Nanobody variants against an HTH crp-type domain-containing protein from Sphingomonadales

Target sequence: MSSGGTEDGMSQEGITPFLRVLRLILHSFLRQRMAWPGQRPEDMDIAFDIEAMAGTVGLSTGDMAAALDQLTGGGLIFWQNGVLRVMDPDGLVDAARVDPAQLSDWLSN

Starting nanobody (VHH), numbered sequentially along the chain: EVQLVESGGGLVQTGDSLRLSCAASGSISSLAIMAWFRQAPGKQRELVARVLSSGSTKYADFAKVRFTISRDTAKQTVYLQMSSLRPEDTAVYYCAVSENGRNYWGQGTQVTVSS

Here is the predicted structure of the unmutated complex.
């Protein structure tokens, strides 16, 4: 029954909804890279259902769309028609402020 | 629960054509990306082709001329039409589906091309 529980290190204290969006994108990107090897980061398309993902981070679909537009405008991602690409992986890691222990856990899961 | 079932593999001769199919049981997102990978003995699994929900395709260099990926979204099925097969195409071919950071793999179907 449990769908996998709360992600470790994704505590809600002091974490804005925007930071949660960044971390969700980073997590999705890293899992896709491990699962579908041999593609450059900027060529890897991630299917991103905005309604489902907005629910995960506690945002309306409209607020999620606005966050994705901001990230696109900042050059971190490309987002269009349900397809997301990470355009600046190093920038995304920096912006998401993910410590090494959390990153290791995501890659193990 | 999503399961992927490949079919259409087998033993064929050089120059033959073969059509692989993969159907998803269980519901997948209409936005899901569907793909074929292959793995020859002693080699790493490699992307053959992938198709987006829009129908947009991307192919590995070795596949661009001889293989065609397509999908039927209503049937949740992806196809790989392979033409002019060569012995070096011998591999286990795997179906893959990716959505919202989740990845599903089939068990694979063997394609063997004899000279």
């Amino acid at each position: 029954m449990s769908s996998g529980g709360t992600e470790d290190g994704m505590s809600q204290e002091g974490i804005t909804p925007f930071l949660r969006v960044l971390r969700l994108i980073l997590h999705s990107f890293l899992r896709q890279r491990m699962a579908w090897p041999g593609q450059r980061p900027e060529d890897m398309d991630i299917a991103f259902d905005i309604e489902a993902m907005a629910g995960t981070v506690g945002l309306s679909t409209g607020d999620m769309a606005a966050a994705l537009d901001q990230l696109t405008g900042g050059g971190l991602i490309f987002w269009q028609n349900g397809v997301l690409r990470v355009m600046d992986p190093d920038g995304l890691v920096d912006a998401a402020r993910v410590d090494p222990a959390q990153l290791s856990d995501w890659l193990s899961n | 629960e999503v399961q992927l079932v490949e079919s259409g593999g087998g033993l064929v001769q050089t120059g033959d054509s073969l059509r692989l199919s993969c159907a998803a049981s269980g519901s997948i997102s209409s936005l899901a990306i569907m793909a074929w990978f292959r793995q020859a003995p002693g080699k790493q699994r490699e992307l053959v082709a992938r198709v987006l929900s829009s129908g947009s395709t991307k192919y590995a260099d070795f596949a661009k001329v001889r293989f065609t990926i397509s999908r039927d979204t209503a049937k949740q099925t992806v196809y790989l039409q392979m033409s002019s097969l060569r012995p070096e195409d011998t591999a286990v071919y795997y179906c893959a589906v990716s959505e919202n950071g989740r990845n599903y793999w089939g068990q694979g179907t063997q394609v063997t091309v004899s000279s």

Every structure and binding outcome here comes from prediction, and nothing was measured.

The predicted outcome of I33P, in the binder's CDR1, was a large loss of binding. I33 had packed against target W36, D45, I46 and A47, and the variant could not be placed confidently on the target. Proline has less reach than isoleucine and lacks a backbone NH, so it may have both thinned this contact and disturbed the local backbone.

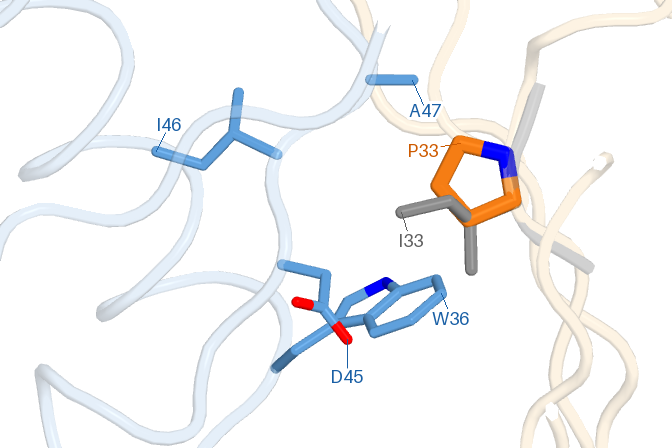
I33P laid onto the parent pose by target W36, D45, I46 and A47, with the old side chain gray, the new one orange and target residues blue. In every panel, a dashed line is a polar contact in that particular model; a bond that most other predictions lack is treated as absent in the text.

The modelled grip of the S98L variant on the target loosened greatly. In CDR3, S98 had hydrogen-bonded to target Q32 and rested against W36. With leucine, no reliable binding arrangement emerged. Its side chain cannot make that hydrogen bond and was probably too bulky for the space.

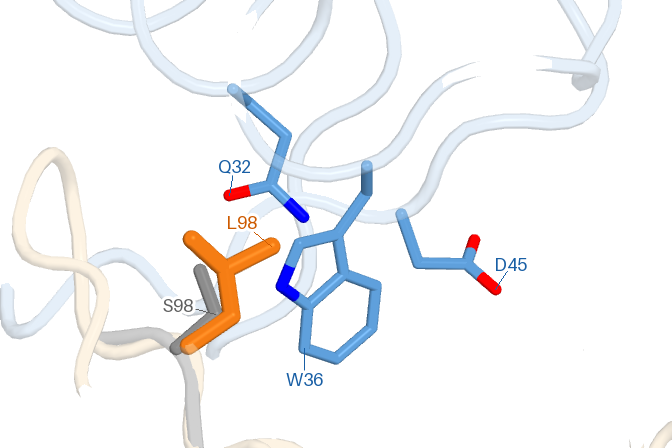
S98L laid onto the parent pose, with target Q32, W36 and D45.

With L52A, predicted binding went down sharply. L52, in CDR2, had lain against target D45, and the alanine variant had no well-defined position on the target. Shortening the side chain plausibly removed cover beside the salt bridge between D45 and binder R50.

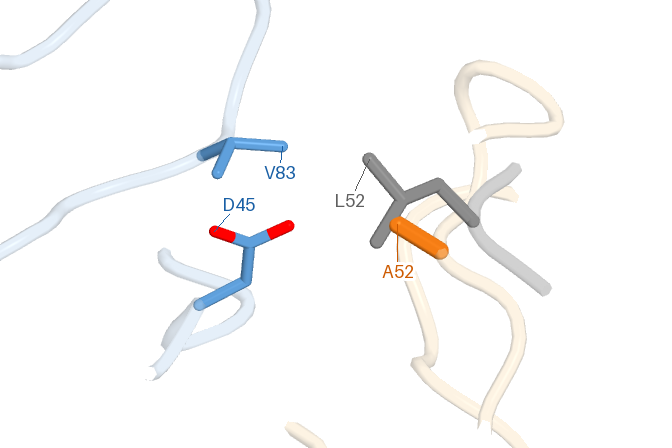
L52A with target D45 and V83.

The interface of the A32I variant was computed to be far worse than that of the parent sequence. A32, in CDR1, had only grazed target A47, yet the mutation left the complex uncertain. So light a contact does not explain the loss, though a branched side chain may have altered the loop's shape.

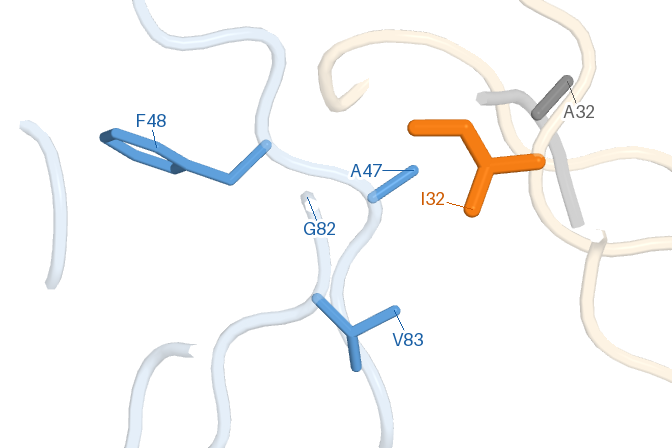
A32I with target A47, F48, G82 and V83.

Predicted affinity for L31Q with G101R was severely compromised. L31 in CDR1 had packed on target D49 and G82, while G101 in CDR3 had brushed target S28, R31 and A47. No dependable model of the complex resulted. Glutamine made a nonpolar contact polar, and arginine brought bulk and positive charge near target R31, so either could have been responsible.

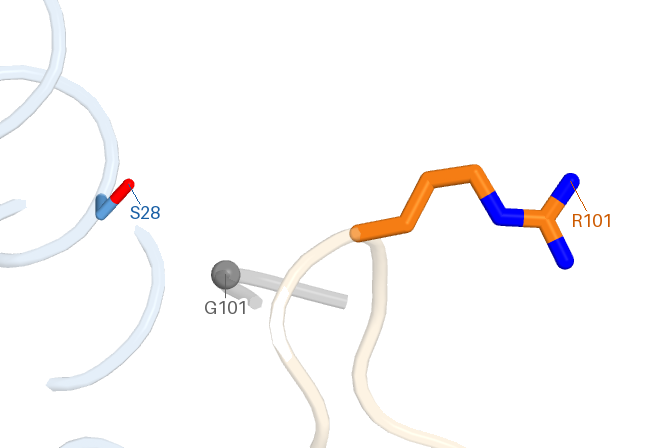
G101R laid onto the parent pose, with target S28.

L31D with N100F was a large predicted loss for binding, and the variant's placement was unresolved. N100, in CDR3, had made a backbone-to-backbone hydrogen bond with target A47, bonded to the backbone of D49, and packed on D49 and M53. Phenylalanine may have crowded this close approach, while aspartate at binder position 31 would have faced the like charge of target D49.

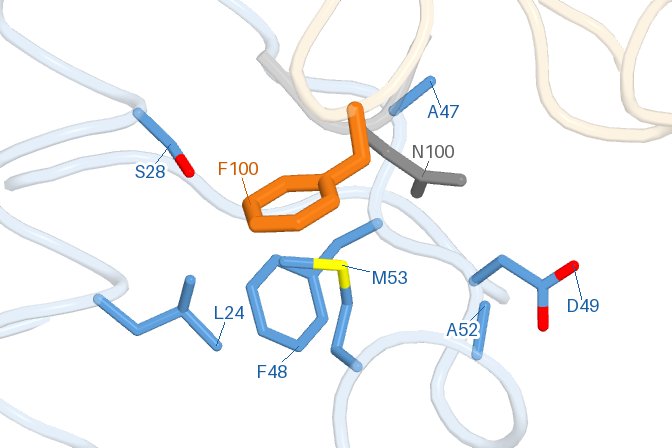
N100F laid onto the parent pose, with target L24, S28, A47, F48, D49, A52 and M53.

The computed outcome of A32S was a large loss of binding. Serine added only a hydroxyl to a residue that scarcely met target A47, but the model no longer settled on a binding position. The contacts offer no explanation. With both serine and isoleucine faring badly, alanine may have mattered to the structure of CDR1 itself.

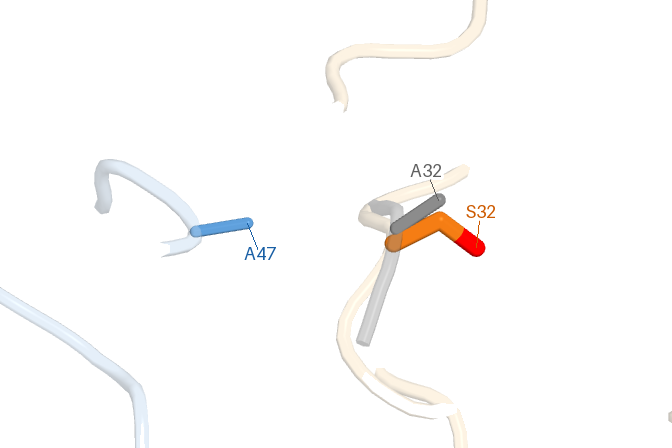
A32S with target A47.

The predicted grip of the variant carrying L31K and G101F loosened, and its orientation on the target was uncertain. Lysine might in principle have paired with target D49, but it replaced leucine's nonpolar packing there. Phenylalanine put a ring where glycine had sat close to target S28 and R31. The two effects could not be separated.

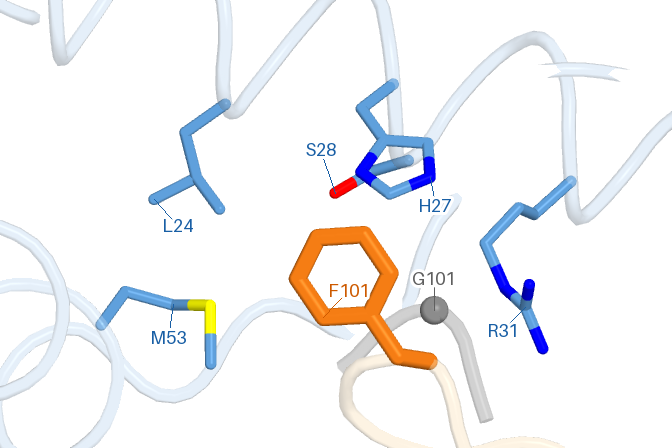
G101F with target L24, H27, S28, R31 and M53.

With L52A and G101I together, modelled binding went down. The mutations shortened the side chain over target D45 and enlarged the one near target S28, and no trustworthy complex resulted. The drop was milder than with L52A alone, but with both structures uncertain, this was weak evidence that isoleucine helped.

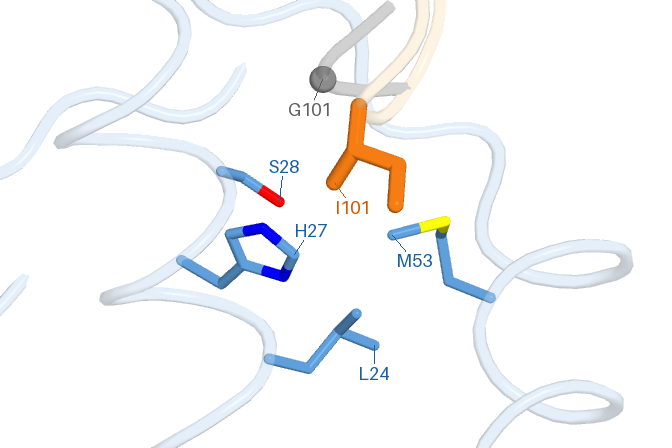
G101I with target L24, H27, S28 and M53.

For A35V with N103D, the predicted interface was far worse than that of the parent sequence, with no clear binding mode. Binder A35, in CDR1, had packed on target W36. N103, in CDR3, had hydrogen-bonded to the same tryptophan and packed on target A35. Valine may have crowded the ring, and aspartate would have put a charge against a largely nonpolar patch.

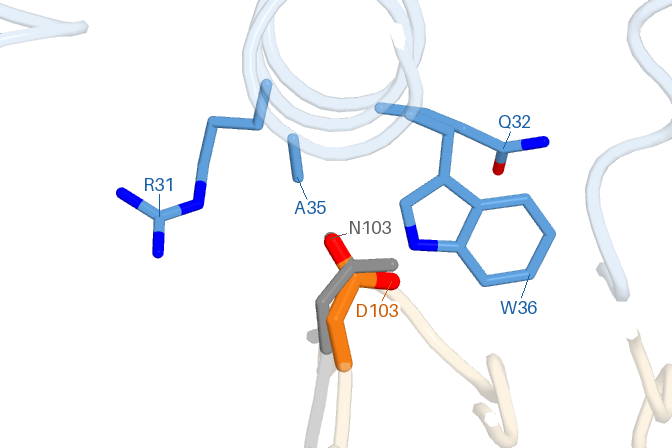
N103D with target R31, Q32, A35 and W36.

Computed affinity for L31F with S98T was compromised, although the variant kept a defined position. F31 still packed on target D49 and G82 and also reached N81. T98 kept the hydrogen bond to target Q32 and the contact with W36, and added packing on Q32. However, binder N103 lost its hydrogen bond to W36. The extra bulk may have shifted the fit, but neither mutation was tested alone.

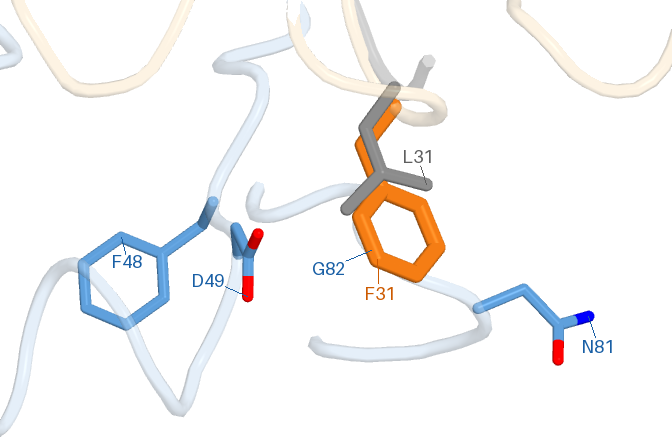
L31F with target F48, D49, N81 and G82.

S29N with L52Y was a predicted loss for binding. In CDR1, S29 had hardly reached target D49, whereas N29 packed on it and hydrogen-bonded to it. Y52 kept the packing on target D45, added a hydrogen bond to it and reached V83. Binder R50 gained hydrogen bonds to target Q39 and the D43 backbone, while binder K58 lost its bond to that backbone. These mostly richer contacts do not explain the decline.

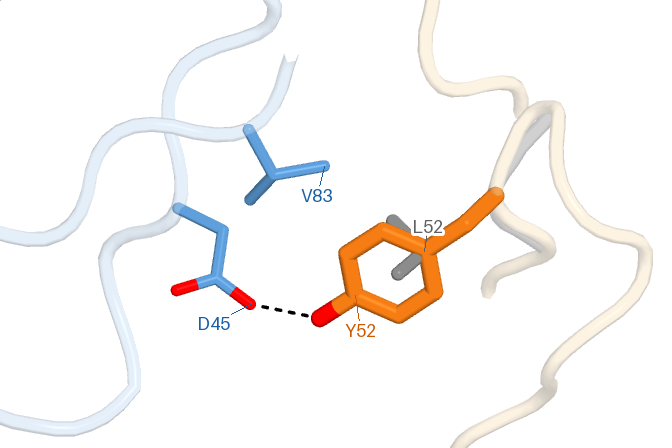
L52Y with target D45 and V83.

The predicted outcome of A35G with L52Y was a large loss of binding, leaving no convincing placement. Glycine removed the binder methyl group that had met target W36, and tyrosine enlarged the residue over target D45. Since Y52 had been accommodated alongside S29N, suspicion fell on the glycine, though it was not tested alone.

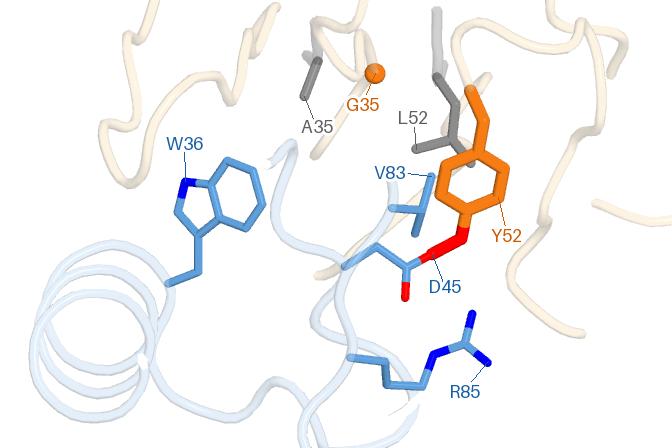
L52Y and A35G with target W36, D45, V83 and R85.

The modelled grip of the L31E and N103G variant loosened greatly, and the complex became ill-defined. Glutamate brought a negative charge to where leucine had packed on target D49. Glycine removed the side chain that had bonded to target W36 and lain against target A35. Repulsion, lost contact or both could account for the result.

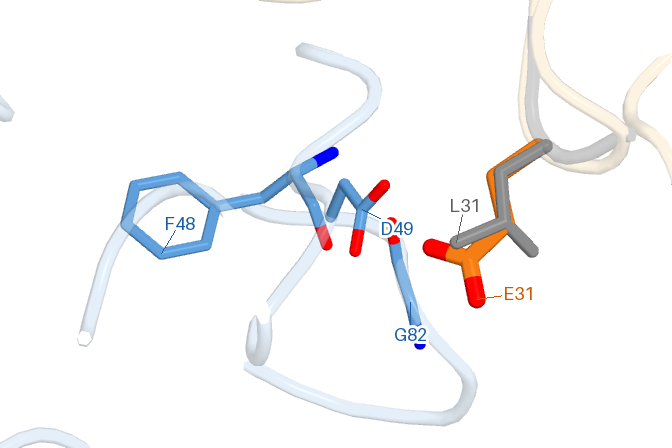
L31E with target F48, D49 and G82.

With A32I and A35D, predicted binding fell steeply and the binder could not be positioned reliably. A32I, near target A47, had already done this alone. Aspartate at binder position 35 would have buried a charge against target W36, which is usually costly, but this variant could not show its separate effect.

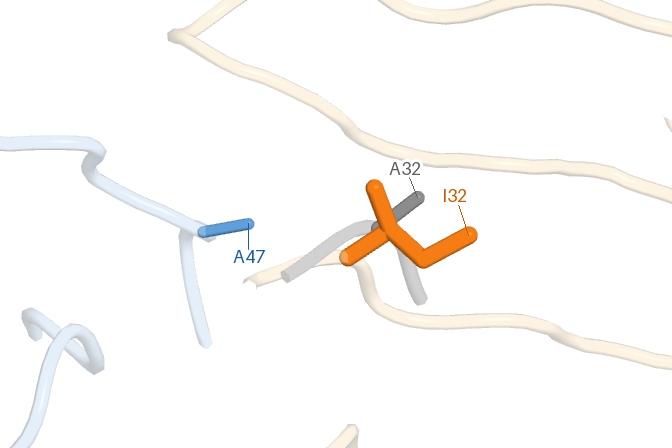
A32I with target A47.

The interface for I33E with S98G was modelled as far worse than that of the parent sequence, and its geometry was uncertain. Glutamate replaced the isoleucine spanning target W36 and D45 to A47, putting like charge near D45. Glycine removed the hydroxyl that had bonded to target Q32. Both probably weakened the surroundings of W36.

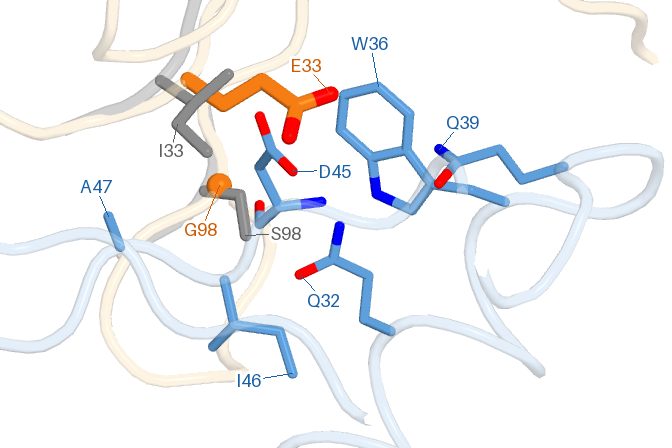
I33E and S98G with target Q32, W36, Q39, D45, I46 and A47.

Predicted affinity for R50K with E99S was improved. In CDR2, R50 had formed a salt bridge with target D45. K50 kept it and added hydrogen bonds to target Q39 and the D43 backbone, while binder K58 lost its bond to that backbone. Lysine's compact ammonium group may have fitted better among these partners. In CDR3, S99 only skimmed target A47, as E99 had, although removing a negative charge could have helped near an acidic loop. Both mutations were carried forward in the new parent sequence.

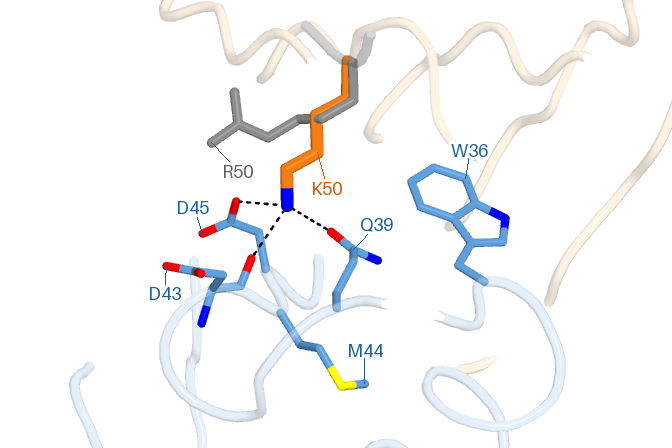
R50K with target W36, Q39, D43, M44 and D45.

N100P was a large predicted gain for binding. N100 had hydrogen-bonded to the backbones of target A47 and D49, and proline gave up both bonds to pack on those residues. Binder N103 also moved its hydrogen bond from target W36 to Q32. The small ring may have held CDR3 in a suitable shape, without the bulk of the phenylalanine tried earlier. N100P joined the parent sequence.

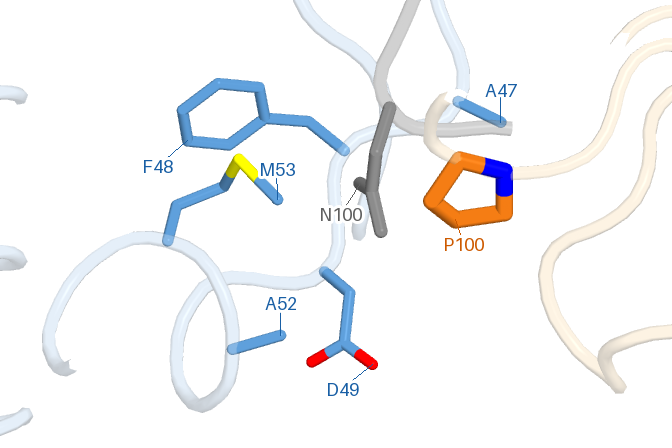
N100P with target A47, F48, D49, A52 and M53.

The computed outcome of K50R, which restored the starting residue, was a large loss of binding. Arginine kept the salt bridge with target D45 but lost the hydrogen bonds to Q39 and the D43 backbone, and came close to the like-charged target R85. Framework L47 of the binder also lost its packing on Q39. This single change showed that lysine was preferred in this background, probably because it reached its polar partners while staying clear of R85. The parent sequence kept K50.

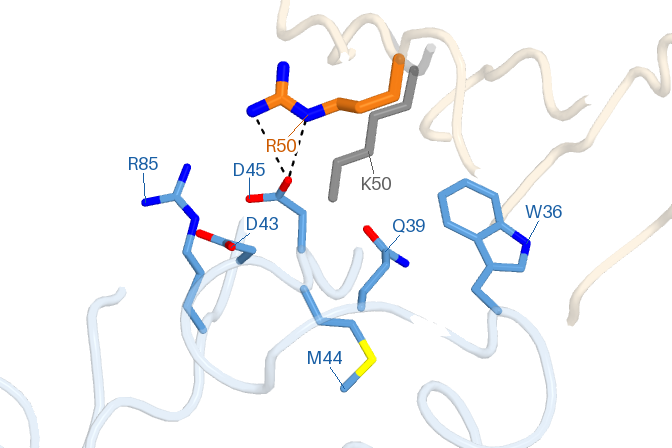
K50R with target W36, Q39, D43, M44, D45 and R85.

The best design carried R50K, E99S and N100P. It was predicted to bind far better than the starting nanobody, with a confidently modelled interface.

Final sequence: EVQLVESGGGLVQTGDSLRLSCAASGSISSLAIMAWFRQAPGKQRELVAKVLSSGSTKYADFAKVRFTISRDTAKQTVYLQMSSLRPEDTAVYYCAVSSPGRNYWGQGTQVTVSS

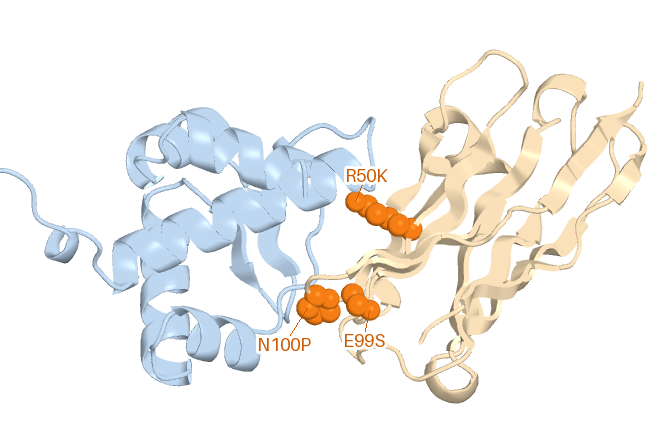
The final complex, with the target pale blue, the binder pale orange and side chains that differ from the start as orange spheres.

The predictions favored a binder that enclosed target W36, using I33, A35, A96 and S98 together with framework F37 and W105. They favored a branched nonpolar residue at binder position 33, alanine at 35, and small polar side chains at 98 and 103 that could hydrogen-bond to target Q32. Along the target's acidic loop, they favored lysine at binder position 50 to engage Q39, D43 and D45, with L47 packing on Q39, K58 on D43 and L52 on D45. At target A47 and D49, they favored a compact proline at binder position 100, with L31 also resting on D49. S99 accompanied a gain, but its own contribution was never isolated.

The single mutations argued against proline at binder position 33, leucine at 98, alanine at 52, arginine at 50, and serine or isoleucine at 32. Less directly, the paired mutations argued against charged residues at 31, 33, 35 or 103, and against bulk at 101. Additional hydrogen bonds did not by themselves improve predicted binding, and the largest gain came from trading backbone hydrogen bonds for packing by a small, rigid residue.